Designing a minibinder against glycine cleavage system protein H

The target is protein H from Lentisphaerota, the lipoyl carrier of the glycine cleavage system.

Target sequence: MQIPKNLLYTIEHAWARKNGNTVVIGITDNLQEMLESIEEVELPHKGDELFIGDNCVSIQHPGGFYDLPAPLTGRVTRVNPAIRTSPELVQTSPYKEGWLFEMEFDDSDELEMLLDQATYIEEAEREL

Starting binder, 74 residues: PPAAARRARRRARYRRKFEFLLRKLAYYKPRAGSPSGRRQYLVALRLLFRYMPEFLVREAYERANPPDDDDAAQ

A model of the two together, with the target as the first chain:
Amino acid sequence: MQIPKNLLYTIEHAWARKNGNTVVIGITDNLQEMLESIEEVELPHKGDELFIGDNCVSIQHPGGFYDLPAPLTGRVTRVNPAIRTSPELVQTSPYKEGWLFEMEFDDSDELEMLLDQATYIEEAEREL
Amino acid sequence: PPAAARRARRRARYRRKFEFLLRKLAYYKPRAGSPSGRRQYLVALRLLFRYMPEFLVREAYERANPPDDDDAAQ
């Protein structure tokens, strides 16, 4: 599965789709492939305050847990209601139906730490 | 007291941002041999300098104006 060109990324394999002062967050196809089988996903709750770098999503897979750091500081505005009952959506449709949550960010300087597609491919994928 | 608790939370948030940027700096420093790694290293460094003066000023102010002892207990 290809890495979408119009998204921003973290080195920890999150993608972010920006729309104004909100972002929709999910995991990349590379990460879901590395995890092999996603058994359960623990999402944040609407209204939660997130701080950049703090774990905000926990993904259970056969190897244990993968904790996804928050890509930005801000507040959760929506969570994907389908993920609790259908966590496999994160694997089958990571960039569309498998989105995890939406947040409103409050420090736009943090956007500069996000990677474009080319940088993500070069820096994140060389870790195997 | 609510005021002391708010100051402690702000202090913790600034420290967390500083520590996050230090981790990113450490991650990209050995990768600065490539153009993309160097760019990300410099971004982390620039943001560190942007927050470092404010962080240091707030730490100095908080040290000179400590909260009540009850707030510092836990």

The site is acidic, with E12, D54, D107, E110, E112, E123 and E127 surrounding hydrophobic residues such as F51, I52, M113 and L115. The binder meets it with two helices.

Nothing here is assayed: every structure and every effect on binding is a model's prediction. Each variant is made from, and compared with, the parent, meaning the best design so far. Mutated residues are always the binder's, and the partners they touch are the target's.

Would ordering K17→I with Q40→R give me a better binder than I have now? K17 lies against F51 and forms salt bridges with D107 and E110, while Q40 rests on L115 and T119.

Prediction: No, a worse binder. R40 hydrogen-bonds to the backbone of E112 and L114, but I17 keeps only the F51 contact. Losing a positive charge beside acidic residues may outweigh the gain.

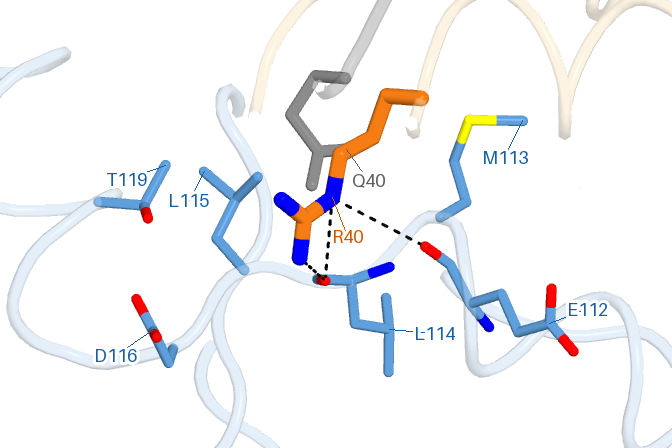
Q40→R near target E112, M113, L114 and L115, with the old side chain gray, the new one orange and target residues blue. The close-ups each come from a single predicted structure, whose polar contacts are dashed; the text counts only contacts that most of the models share.

Is the R16→S, Y28→F, S36→E, Q40→F variant a stronger binder? R16 touches F51 and pairs with D54, Y28 grazes I11, S36 hydrogen-bonds to E122 and E123, and Q40 rests on L115 and T119.

Prediction: No, it's weaker. F40 spreads over M113, L114, L115 and T119, but S16, F28 and E36 make only glancing contact. Glutamate probably suits the acidic neighbors of position 36 poorly.

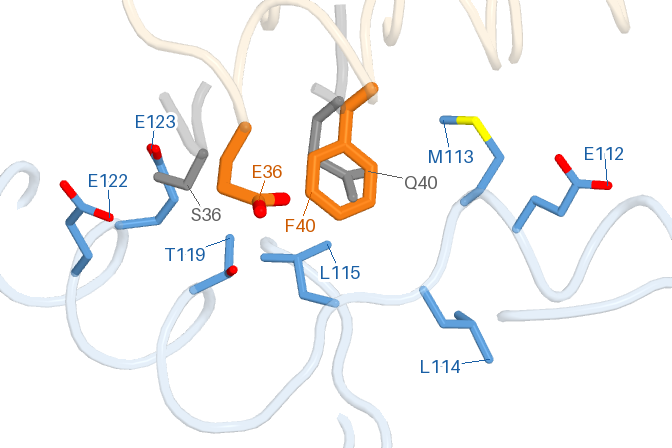
Q40→F and S36→E near target L115, T119, E122 and E123.

Would you expect Y28→F with S36→L to loosen this binder's hold? Y28 brushes I11, L115 and E123, and S36 bonds to E122 and E123.

Prediction: Yes, it loosens. F28 settles on M113 and L115, but leucine cannot replace serine's hydrogen bonds. The binder shifts and its K17 loses its salt bridges, either of which could contribute.

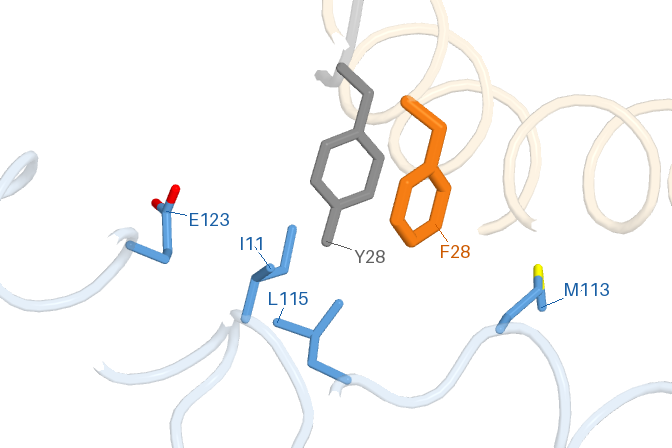
Y28→F near target I11, M113, L115 and E123.

Would ordering R16→S, R39→E, V43→R and R63→G give me a better binder? R16 engages F51 and D54, R39 hydrogen-bonds to T119, V43 sits against E112 and M113, and R63 has no lasting partner.

Prediction: Yes, a better binder. S16 stays on F51 and hydrogen-bonds to D54, R43 bonds to the E112 backbone, and E39 and G63 make no stable contact. Binder R9 and R13 now reach E49, and binder A12 meets F51. This extended interface may explain the gain, though no single mutation can be credited. All four carry forward into the new parent.

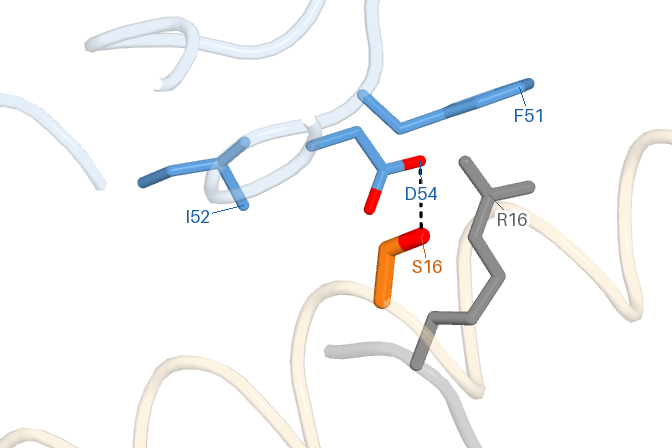
R16→S near target F51, I52 and D54.

Is the L21→Q, S36→F, Q40→M, R50→A variant stronger? L21 touches M113, S36 bonds to E123, Q40 rests on L115 and T119, and R50 pairs with D109 and E112.

Prediction: No, it's far weaker, and the model finds no reliable binding arrangement. Removing hydrophobic packing, a hydrogen bond and salt bridges together is probably too much.

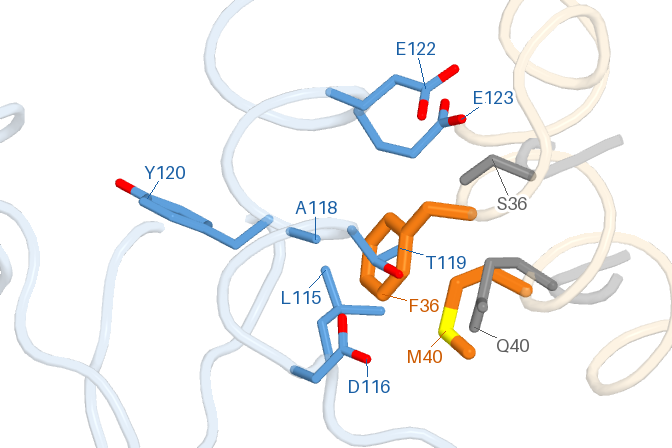
S36→F and Q40→M, overlaid on the parent's pose, near target L115, T119, E122 and E123.

Would you expect R9→W, F20→I, R31→N and S36→D to loosen the hold? R9 pairs with E49, F20 covers I52 and M113, R31 pairs with E123 near the like-charged R126, and S36 bonds to E123.

Prediction: Yes, greatly, leaving the binder's placement uncertain. Dropping two arginines and adding aspartate plausibly erodes the attraction to this acidic surface.

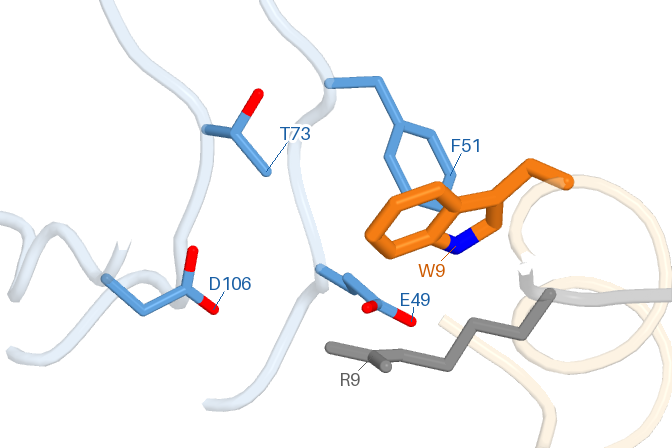
R9→W, overlaid on the parent's pose, near target E49, F51 and D106.

Would ordering R9→Y with Y28→F give me a better binder? R9 forms a salt bridge with E49, and Y28 now lies against I11 and E123.

Prediction: No, a much worse one. Y9 touches E49 and F51, and F28 adds L115. However, neither binder residue 9 nor R13 now forms a salt bridge with E49, and binder S16 loses its bond to D54. Added packing seems a poor substitute for these polar links.

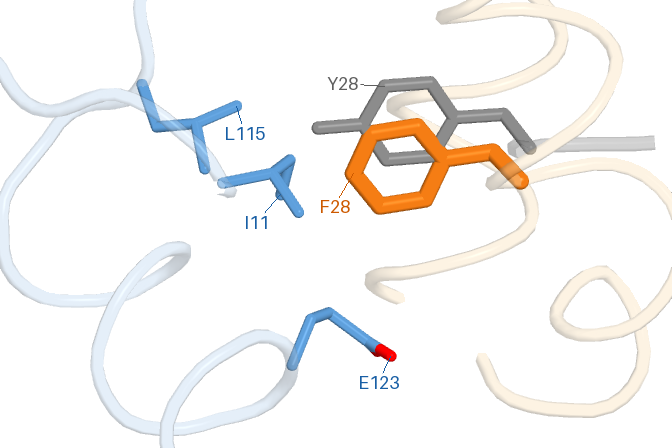
Y28→F near target I11, L115 and E123.

Is the F20→H, Y28→R, R31→N, S34→Y variant stronger? F20 covers I52 and M113, Y28 touches I11 and E123, R31 pairs with E123, and S34 skims E122, E123 and R126.

Prediction: No, it's far weaker, with no convincing complex. Polar replacements for aromatic rings facing hydrophobic residues are one possible cause.

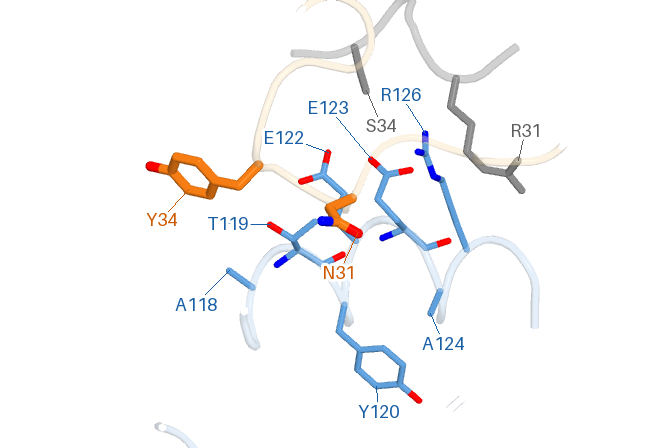
S34→Y and R31→N, overlaid on the parent's pose, near target E122, E123 and R126.

Would you expect K24→I with L47→F to loosen the hold? K24 pairs with E12 and touches M113, while L47 nestles against D109, E112 and M113.

Prediction: Yes, sharply, and no dependable pose emerges. Both mutations reshape side chains around M113, which may spoil the fit there.

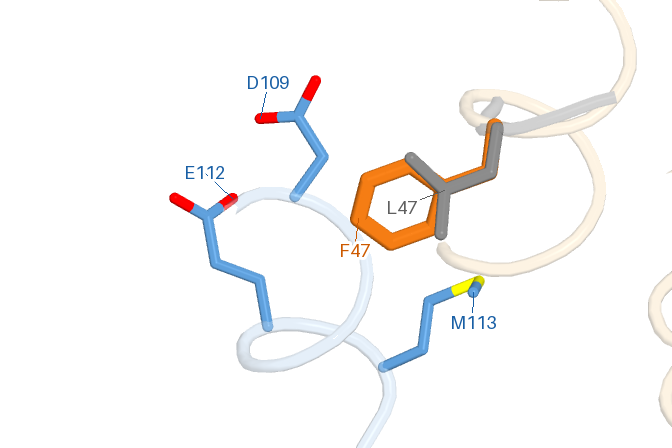
L47→F near target D109, E112 and M113.

Would ordering K17→I, K24→Y, S36→H and R50→Y give me a better binder? K17 pairs with D107 and E110, K24 with E12, and R50 with D109 and E112, while S36 bonds to E123.

Prediction: No, a far worse one, which the model cannot place with confidence. Stripping positive charge from both helices is the likely reason.

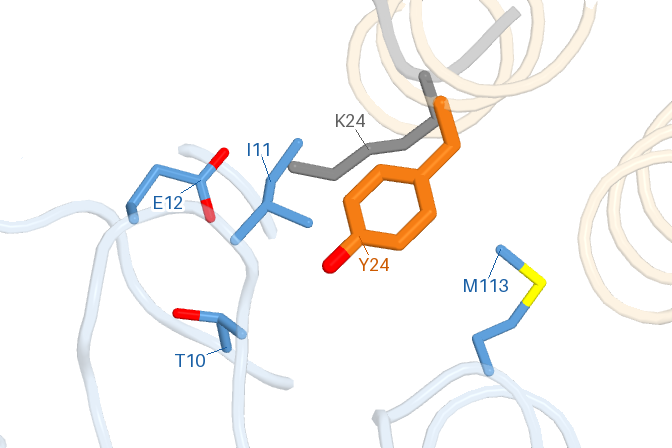
K24→Y near target I11, E12 and M113.

Is the F20→I, Q40→E variant stronger? F20 spans I52 and M113, and Q40 rests on L115 and T119.

Prediction: No, it's much weaker and has no well-defined position. Isoleucine may fill the ring's space poorly, and glutamate brings negative charge to an already acidic site.

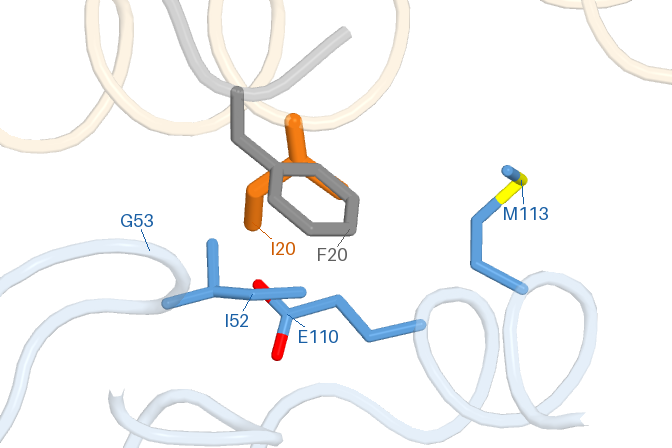
F20→I, overlaid on the parent's pose, near target I52, G53 and M113.

Would you expect R23→Y with A44→W to loosen the hold? R23 hydrogen-bonds to the G53 backbone, and A44 touches M113.

Prediction: Yes, greatly. Y23 bonds to E12 and W44 reaches I52 as well as M113, but binder R9 and A12 lose E49 and F51. The added bulk may lever that end of the first helix away.

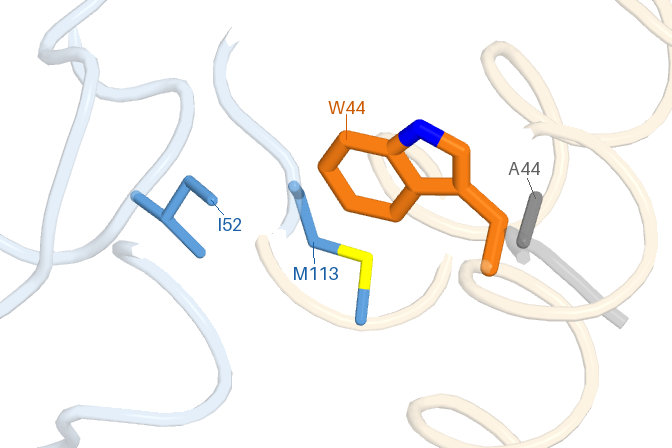
A44→W near target I52 and M113.

Would ordering R13→K with Q40→K give me a better binder? R13 pairs with E49 and D106 while lying across F51 and T73, and Q40 rests on L115 and T119.

Prediction: No, a far worse one, without a trustworthy pose. No positive charge is lost, so shape probably matters: lysine lacks arginine's flat, multi-donor tip and glutamine's neutral amide.

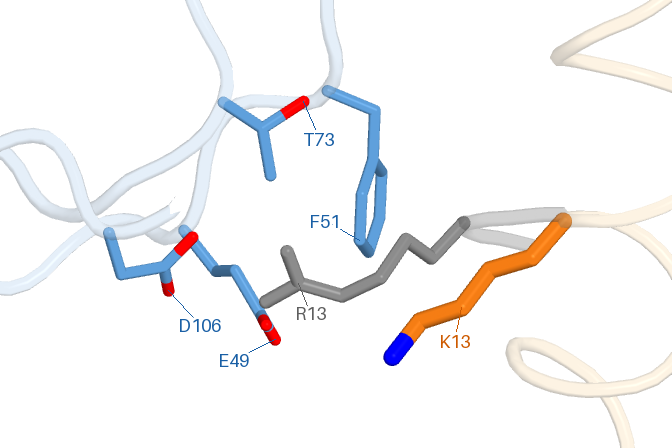
R13→K, overlaid on the parent's pose, near target E49, F51, T73 and D106.

Is the A12→S, K17→S, R43→H, R50→A variant stronger? A12 touches F51, K17 pairs with D107 and E110, R43 bonds to the E112 backbone, and R50 pairs with D109 and E112.

Prediction: No, it's far weaker. H43 keeps the backbone bond and S17 finds the I52 backbone, but S12 and A50 lose contact and the binder shifts. The missing salt bridges probably helped anchor it.

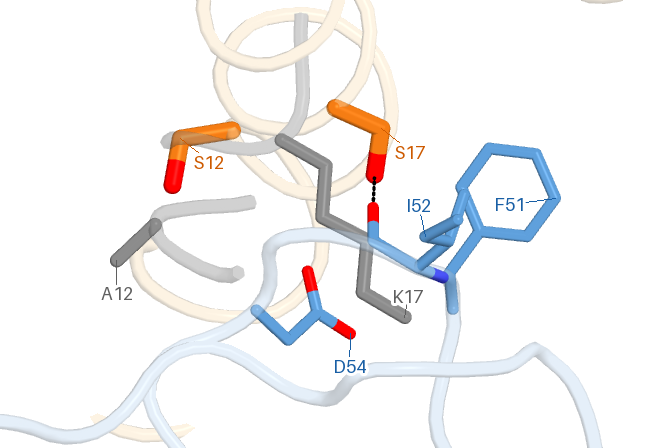
K17→S and A12→S near target F51, I52 and D54, with the parent overlaid on the variant's pose.

Would you expect F20→Y with L21→Q to loosen the hold? F20 covers I52 and M113, and L21 also touches M113.

Prediction: Yes, it loosens. Y20 hydrogen-bonds to E12 but leaves M113, which Q21 only grazes, and binder A44 loses M113 too. Hydrophobic cover of this methionine appears worth more than the new bond.

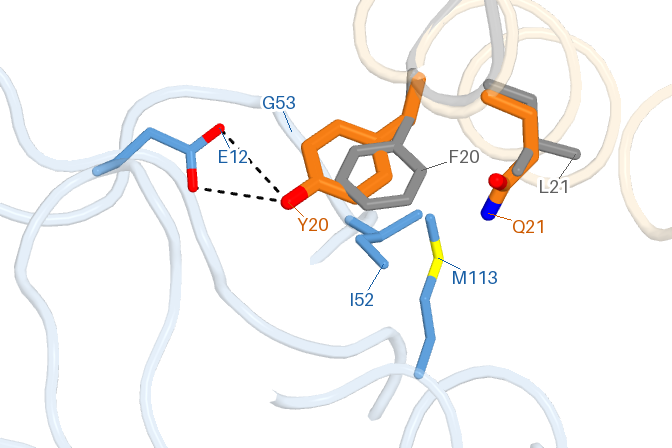
F20→Y and L21→Q near target E12, I52, G53 and M113.

Would ordering R23→G, Y27→F, S34→P and A44→Y give me a better binder? R23 bonds to the G53 backbone, Y27 touches I11 and E127 and bonds to the E123 backbone, S34 skims E122 and E123, and A44 touches M113.

Prediction: No, a much worse one, with no credible docking. Lost hydrogen bonds, a helix-weakening glycine and crowding at position 44 could all contribute.

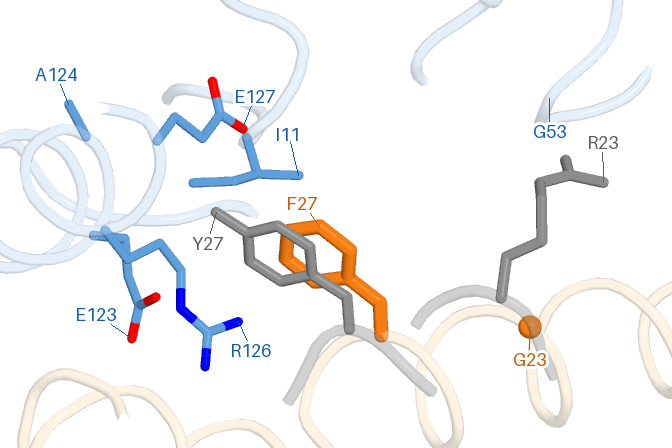
Y27→F and R23→G near target I11, G53, E123 and E127.

Is the K24→Q, Y51→F variant stronger? K24 pairs with E12 and touches M113, and Y51 hydrogen-bonds to D107.

Prediction: No, it binds about as well. Q24 retains M113 without the salt bridge, and the binder's F51 has no steady partner. Both lost polar links look dispensable, but the parent is kept.

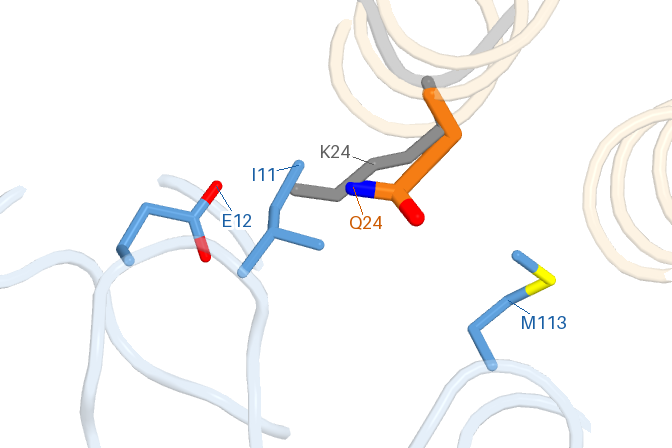
K24→Q near target I11, E12 and M113.

Would you expect E19→R with Y51→F to loosen the hold? E19 makes no lasting contact, and Y51 hydrogen-bonds to D107.

Prediction: No, it tightens. R19 forms a salt bridge with D54, while the binder's F51 again gives up the D107 bond. Turning a negative charge positive beside an aspartate plausibly helps, although neither mutation is tested alone. Both carry forward.

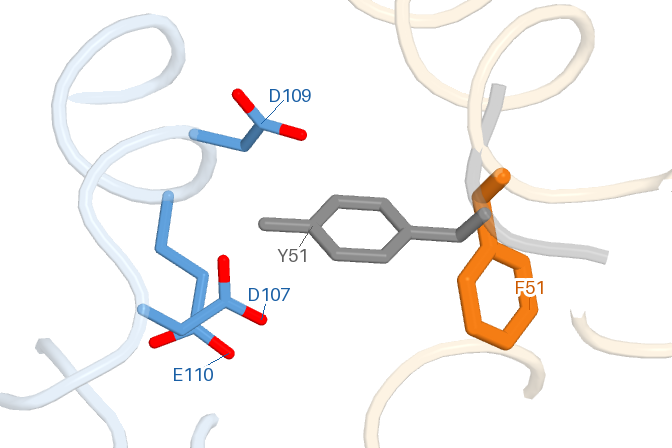
Y51→F near target D107, D109 and E110.

Would ordering R13→K, S16→A, K17→Q and S36→E give me a better binder? R13 pairs with E49 and D106, S16 bonds to D54, K17 pairs with D107, and S36 bonds to E123.

Prediction: No, a worse binder. K13 switches to D107, Q17 hydrogen-bonds to D107 and E110, and A16 keeps only target F51. E36 sits against the like-charged E122, and that repulsion probably adds to the cost of the lost bonds.

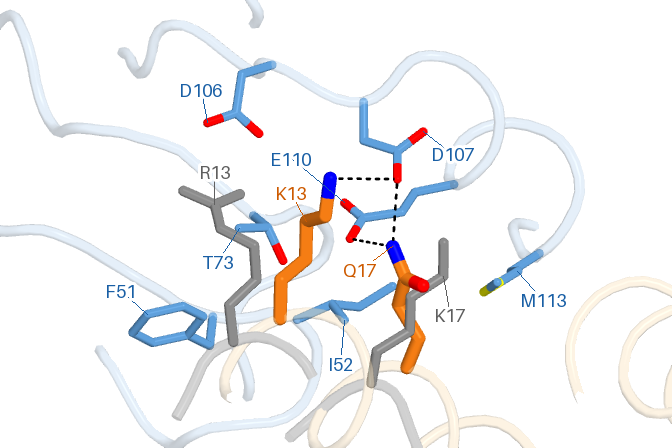
R13→K and K17→Q near target F51, D106, D107 and E110.

The best design overall carries R16→S, E19→R, R39→E, V43→R, Y51→F and R63→G. It is predicted to bind far better than the starting binder, with a confidently modelled interface.

Final sequence: PPAAARRARRRARYRSKFRFLLRKLAYYKPRAGSPSGREQYLRALRLLFRFMPEFLVREAYEGANPPDDDDAAQ

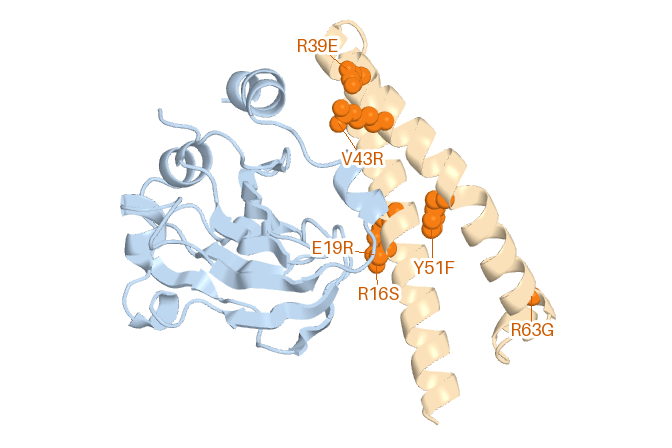
The final complex, with the target pale blue, the binder pale orange and side chains that differ from the start as orange spheres.

What does this target want from a binder? The predictions favor positive side chains around a snug hydrophobic center. Binder R13, K17, R19, R31 and R50 meet the target's acidic residues, and R43 bonds to the E112 backbone, while K24 seems able to give way to glutamine. In the center, binder F20, A44 and L47 cover target M113, A12 rests on target F51, and Y27 lies on I11 and bonds to E127. Small serines suit positions 16 and 36, bonding to D54 and E123, and neutral Q40 suits L115 and T119.

The predictions disfavor acidic or bulky residues at binder position 36, large rings at 9 or 44, lysine at 13, loss of charge at 17 or 50, and every replacement tried for F20, Y28 or Q40. Because mutations always come in groups, these are recurring patterns, and the effect of each one alone remains uncertain.